# Nanobody variants against a DUF4258 protein

The target is a DUF4258 domain-containing protein from Lachnospiraceae.

Target sequence: MVNVTKHAYKRMKERCGYSKSTCQRMAEKAFAEGVSHADVSGRLDKYFYQLYCYDYSANNLRIYGEFVYVFSDHNLVTVMLLPNDLKNSVKKTMNIKRKVST

Starting nanobody, numbered sequentially rather than by an antibody scheme: QVQLQESGGGLVQPGGSLRLSCAASGLTIRNNLVSWYRQAPGKERELVATTYDRSDYTQYADSVKGRFTISRDNAKNTVSLQMNSLKPEDTAVYYCNLAEFRSSTAIHYWGQGTQVTVSS

Computed backbone of the complex, before any changes:
């Protein structure tokens, strides 16, 4: 179970209009099913490296839907909007990831 | 046990040069993201330079571009930072960082820092 911090809840509410219960469910889904650096190559790979360098306290980055979830262990610290030019790459990666899950 | 040990810091006059070195043990730097950060008194720690040999990824802070060069020697398991044309503003404690990518997570390892002082 992930812990959604007050800061992360504010960000999700501001950007998505999520209730507290929806924020918790989406954070759990992102943690379990989100795209991580292990799933990617190319431009998405470099994007992950930039995030880890910039926020060196983050140790678990997950892309789920159109958002990047920034975790420190099981704590959701914040969320960010996925840059538009990466959205198609993420959709392709998620489709491949789901097909391989057997 | 993973350890990073920085060396090469010291006092230097403006316009001078220093070469920092970071020796890693307990973990190879190969296929890991390696970086130099610095922290001046009263300021936040900031990224100076980073490199990742699997993706031809190298980045520098704007304030050091053209003056600093990060390099790695995978055989010696060391990372270096060549600092040329040093300025008083470069005065800081410099830290080596290694980010080990594990499956879907990353682990950051830090050195203890080396002082660089640029003063006339």
């Amino acid at each position: 179970m992930v812990n959604v911090t007050k800061h992360a809840y504010k960000r999700m509410k501001e950007r998505c209009g999520y209730s507290k219960s929806t924020c918790q469910r989406m954070a759990e889904k992102a943690f379990a099913e989100g795209v991580s650096h292990a799933d990617v190559s190319g431009r998405l790979d470099k994007y992950f490296y930039q995030l880890y360098c910039y926020d060196y306290s983050a140790n678990n980055l997950r892309i789920y839907g159109e958002f990047v979830y920034v975790f420190s262990d099981h704590n959701l610290v914040t969320v960010m909007l996925l840059p538009n030019d990466l959205k198609n790459s993420v959709k392709k990666t998620m489709n491949i990831k789901r097909k391989v899950s057997t | 046990q993973v350890q990073l040990q920085e060396s090469g810091g010291g006092l230097v006059q403006p316009g001078g040069s220093l070469r920092l070195s970071c020796a890693a043990s307990g973990l190879t730097i190969r296929n890991n993201l390696v970086s130099w950060y610095r922290q001046a008194p009263g300021k936040e720690r900031e990224l100076v330079a980073t490199t990742y040999d699997r993706s031809d990824y190298t980045q520098y802070a704007d304030s050091v571009k053209g003056r600093f060069t990060i390099s790695r020697d995978n055989a010696k398991n060391t990372v270096s930072l060549q600092m040329n044309s040093l300025k008083p503003e470069d005065t800081a404690v410099y830290y080596c960082n290694l980010a080990e990518f594990r499956s879907s997570t990353a682990i950051h390892y830090w050195g203890q820092g080396t002082q660089v002082t640029v003063s006339s």

All structures and outcomes here are computed predictions, untested by experiment.

## Variant 1: positions 35 and 57

The binder is modified through S to K at position 35 and Y to L at position 57, and its predicted affinity falls. In the parent, the starting design, CDR1 residue S35 grazes target C53, while Y57 in CDR2 rests against target Y49 and Q50. The variant has no reliable pose, and neither replacement can be singled out.

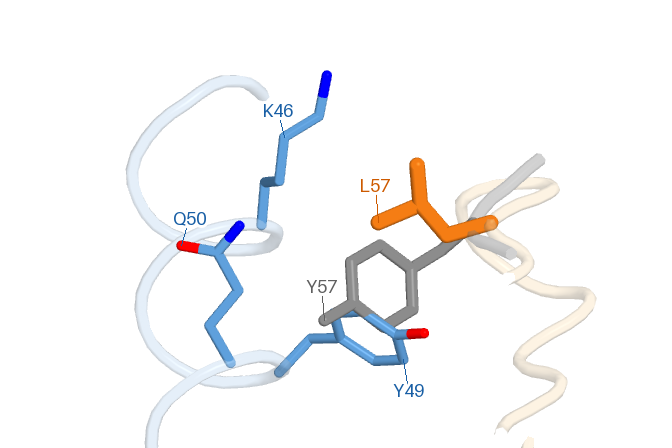
Y to L at binder position 57 near target K46, Y49 and Q50, with the old side chain gray, the new one orange and target residues blue. The close-ups each come from a single predicted structure, whose polar contacts are dashed; the text follows the consensus of the predictions, so the two can differ.

## Variant 2: positions 35 and 57

S to L at position 35 with Y to R at position 57: the binding outlook is likely negative. Again the model cannot place the binder with confidence. Both pairs enlarge residue 35 and remove the ring at 57, so crowding near target C53 and lost aromatic packing are both possible causes. The parent stays.

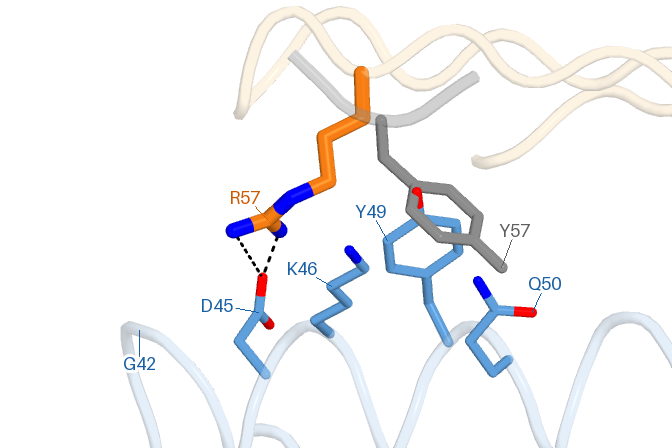
Y to R at binder position 57, with target G42, D45, K46, Y49 and Q50.

## Variant 3: position 101

Modeled here is F to N at position 101, and it appears to impair binding severely. F101 in CDR3 lies against target H37, Y49 and Y52, and no dependable pose remains without it. A small polar amide probably cannot replace a phenyl ring in this aromatic cluster. F101 is retained.

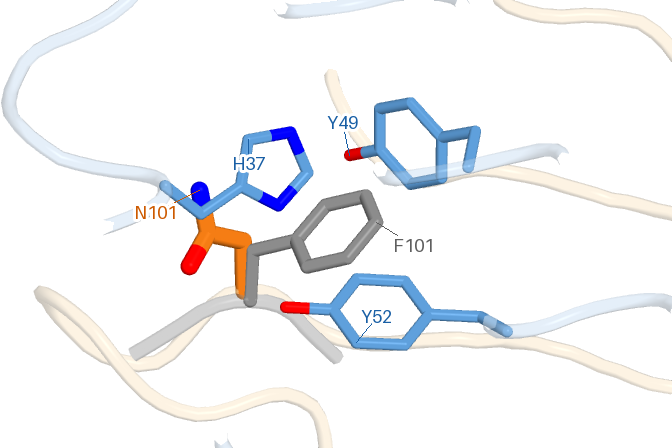
F to N at binder position 101, with target H37, Y49 and Y52.

## Variant 4: position 103

For predicted binding, S to P at position 103 is a step backward from the parent. The backbone of S103 in CDR3 hydrogen-bonds to target H37, whereas proline only brushes H37 and A38. Proline lacks an amide hydrogen and restricts the loop, and either could cost that bond. Serine stays.

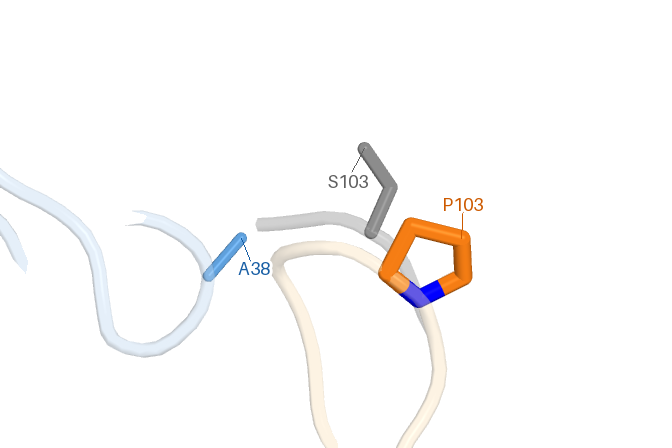
S to P at binder position 103, with target A38.

## Variant 5: position 108

H to R at position 108 is predicted to benefit binding. H108 in CDR3 simply leans on target Y56. Arginine keeps that contact, adds packing on target Y52, and hydrogen-bonds to the target backbone at Y52, D55, Y56 and A58. Its long reach and guanidinium donors seem well suited to this loop's carbonyls. This variant becomes the parent.

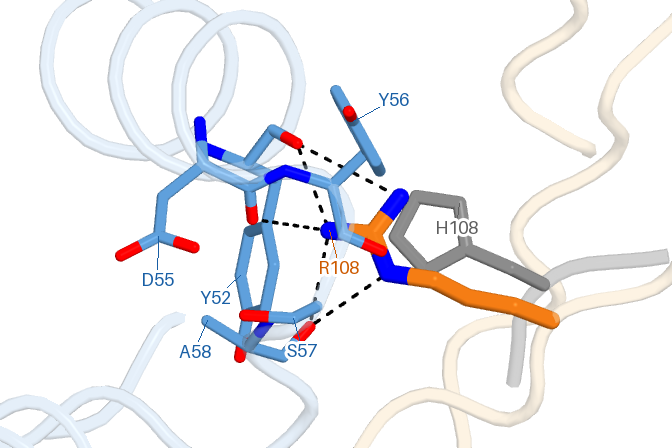
H to R at binder position 108, with target Y52, D55, Y56, S57 and A58.

## Variant 6: position 57

With Y to F at position 57, predicted affinity holds steady. Y57 packs against target K46, Y49 and Q50, and phenylalanine keeps the Y49 and Q50 contacts. The hydroxyl therefore seems dispensable. The parent is unchanged.

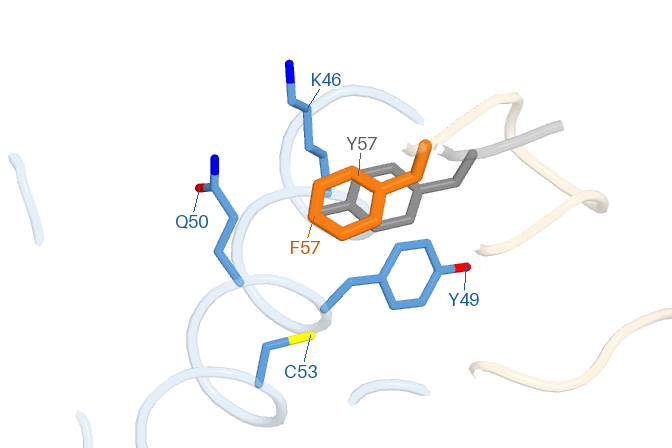
Y to F at binder position 57, with target K46, Y49, Q50 and C53.

## Variant 7: positions 50 and 102

T to D at position 50 with R to T at position 102: the outlook for binding is likely unfavorable. CDR2 residue 50 still meets target C53, while CDR3 residue 102 loses its faint contact with target H37. Binder Y57 also leaves target Y49, and binder T105 loses its backbone hydrogen bond to H37. A carboxylate may sit poorly against cysteine, but the effects are not separated. Neither replacement is kept.

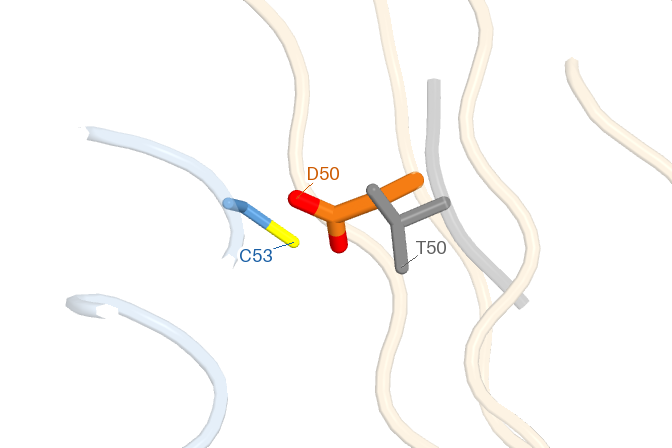
T to D at binder position 50, with target C53.

## Variant 8: position 59

The model of Q to E at position 59 suggests that binding is essentially unaffected. Q59 in CDR2 hardly reaches target K46, while glutamate packs against and hydrogen-bonds to target Y54. The new contacts do not explain the flat result. Glutamine stays.

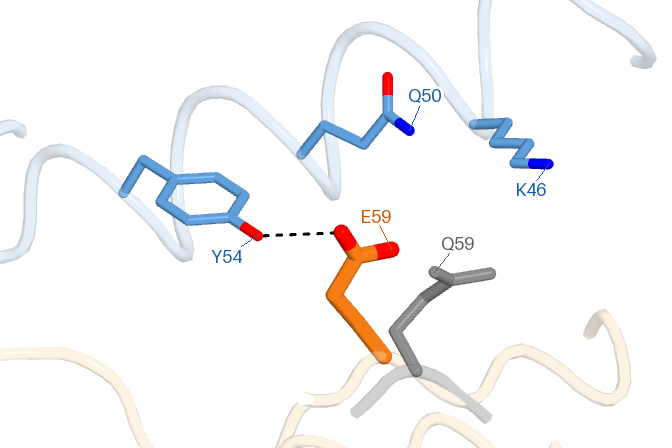
Q to E at binder position 59, with target K46, Q50 and Y54.

## Variant 9: position 104

In predicted binding, S to T at position 104 is neither a gain nor a loss. This CDR3 residue trades a hydrogen bond with target R62 for packing against target S36 and R62, apparently an even exchange. The parent stands.

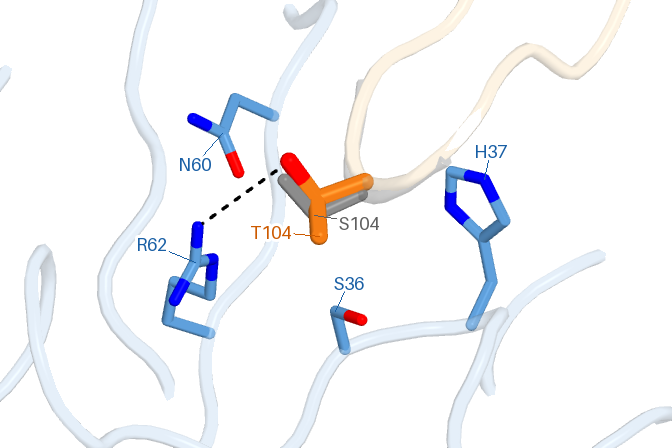
S to T at binder position 104, with target S36, H37, N60 and R62.

## Variant 10: position 55

S to Y at position 55 is computed to help binding. S55 in CDR2 touches and hydrogen-bonds to target Y49. Tyrosine gives up that bond but spreads across target G42, D45, K46 and Y49, hydrogen-bonding to D45 and the G42 backbone. A large ring with a polar tip seems to cover helix surface that serine cannot reach. Y55 joins R108 in the new parent.

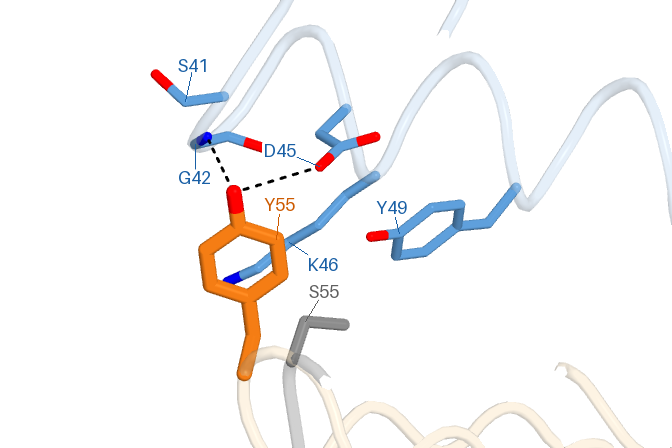
S to Y at binder position 55, with target S41, G42, D45, K46 and Y49.

## Variant 11: position 102

The binder receives R to N at position 102, and its expected affinity barely moves. Both residues only skim target H37, which suggests that this side chain contributes little. R102 remains.

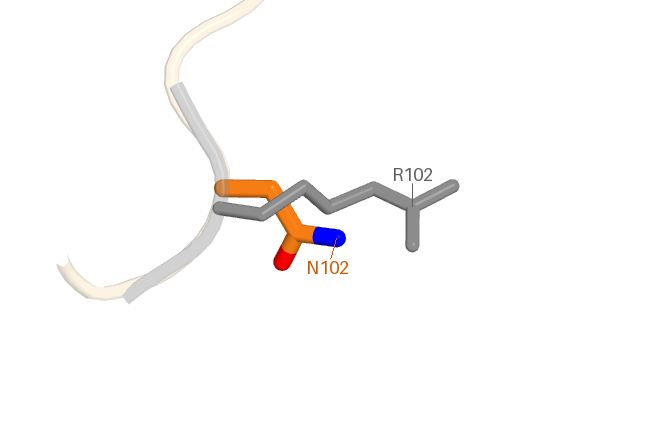
R to N at binder position 102, with no target residue close enough to be drawn.

## Variant 12: position 57

Y to N at position 57: the binding forecast is likely negative. Packing against target K46 and Y49 fades to a light touch. Binder Y55 loses its hold on target G42, and binder L33 shifts from target Y49 to Y52. Since phenylalanine is tolerated here, the ring probably matters, perhaps also by steadying its neighbors. Y57 is retained.

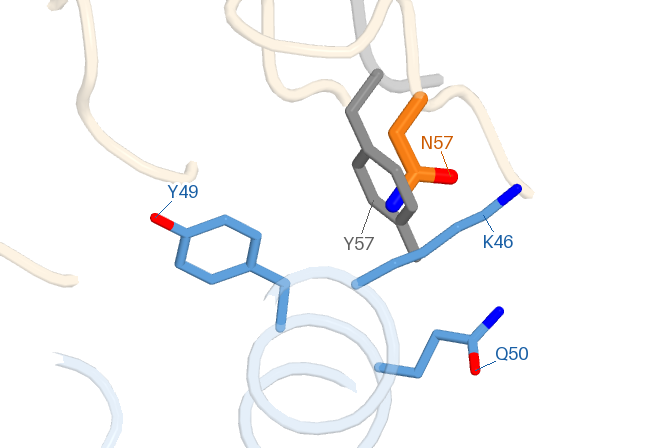
Y to N at binder position 57, with target K46, Y49 and Q50.

## Variant 13: position 52

Here the model carries Y to F at position 52, and binding appears about the same. Either ring at this CDR2 position rests on target Y49, so the binder's hydroxyl seems to add little. The parent stays.

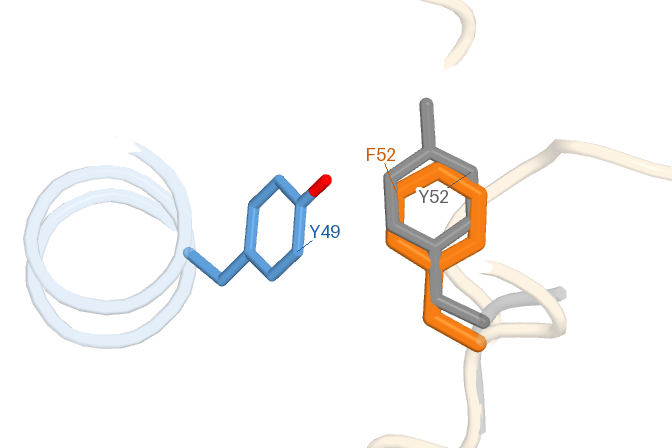
Y to F at binder position 52, with target Y49.

## Variant 14: positions 54 and 105

R to L at position 54 with T to N at position 105 is a large step backward in predicted binding. CDR2 residue R54 forms a salt bridge with target D45, whereas leucine makes no lasting contact. N105 in CDR3 preserves the backbone hydrogen bond to target H37 and the packing on target N60. Binder Y57 gains target Q50, but binder L33 and Y55 lose their packing on target Y49 and G42, respectively. The missing salt bridge is a plausible cause, though it is not isolated. Both replacements are dropped.

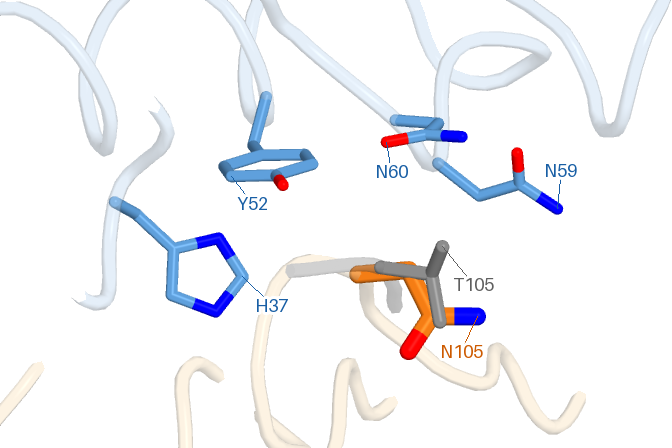
T to N at binder position 105, with target H37, Y52, N59 and N60.

## Variant 15: position 108

R to P at position 108 is predicted to harm binding greatly. The parent's arginine bonds to the target backbone around Y56, and with proline the pose becomes uncertain. Proline offers no hydrogen-bond donors and may also distort CDR3. R108 stays.

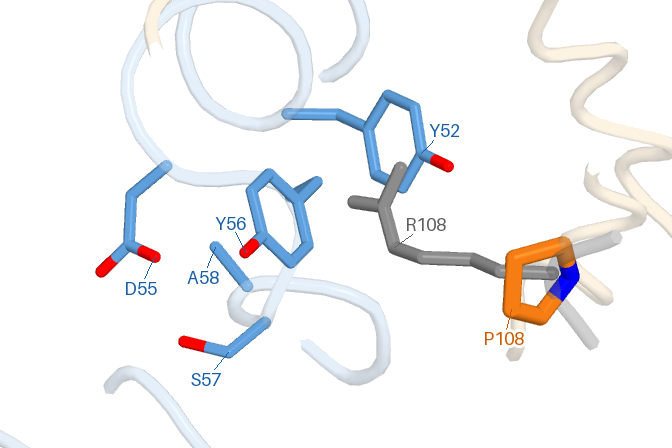
R to P at binder position 108, with target Y52, D55, Y56, S57 and A58.

## Variant 16: positions 52 and 106

The binder is altered through Y to N at position 52 and A to V at position 106, and its predicted affinity rises. N52 keeps the packing on target Y49 and adds a hydrogen bond to it. V106 in CDR3 retains contact with target Y52 and the backbone-to-backbone bond with target N59, and now also packs against N59. The backbone of binder R102 gains a hydrogen bond to target H37. Polar pairing, a snugger fit or both could be responsible. Both replacements are carried forward.

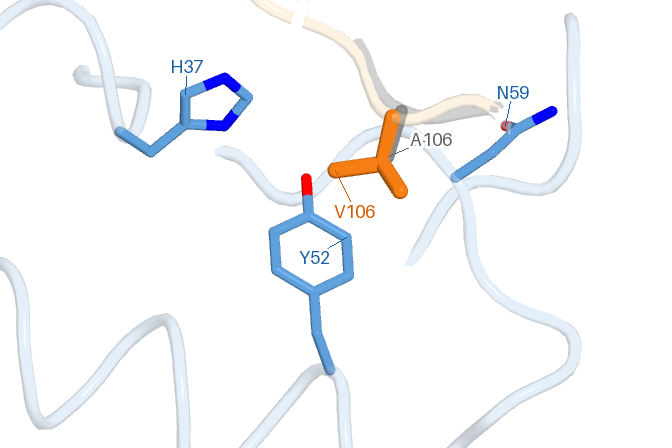
A to V at binder position 106, with target H37, Y52 and N59.

## The best design and what the predictions favor

Variant 16, carrying N52, Y55, V106 and R108, is the best overall. It has a confidently modeled interface and far better predicted binding than the start.

Final sequence: QVQLQESGGGLVQPGGSLRLSCAASGLTIRNNLVSWYRQAPGKERELVATTNDRYDYTQYADSVKGRFTISRDNAKNTVSLQMNSLKPEDTAVYYCNLAEFRSSTVIRYWGQGTQVTVSS

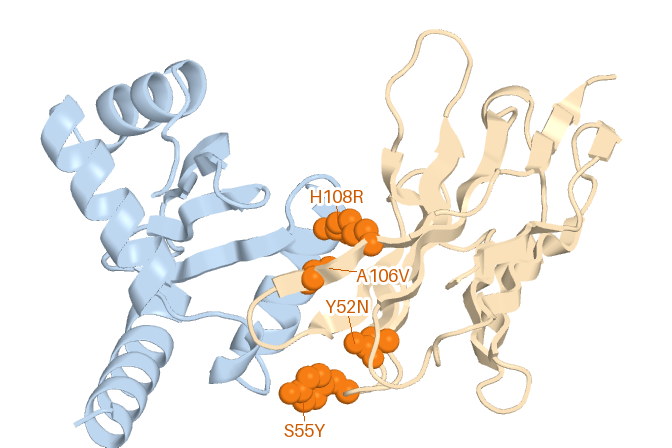
The final complex, with the target pale blue, the binder pale orange and side chains that differ from the start as orange spheres.

The predictions favor aromatic binder residues around target Y49: phenylalanine at 101, tyrosine at 55 reaching G42 and D45, and tyrosine or phenylalanine at 57. They favor arginine at 108 for the target backbone around Y56 and, less certainly, arginine at 54 opposite target D45. Asparagine at 52 and valine at 106 are supported only as a pair.

Binder residues 102, 103 and 105 hold target H37 through their backbone, and 106 does likewise with target N59. Binder L33, Y37, R45, L47, T50 and W110 cover target C53 and Y56. The replacements tried singly at 59, 102 and 104 make little difference.

The predictions argue against asparagine at 57 or 101 and proline at 103 or 108. Larger residues at 35, aspartate at 50 and leucine at 54 are also suspect, though each appears only alongside another replacement.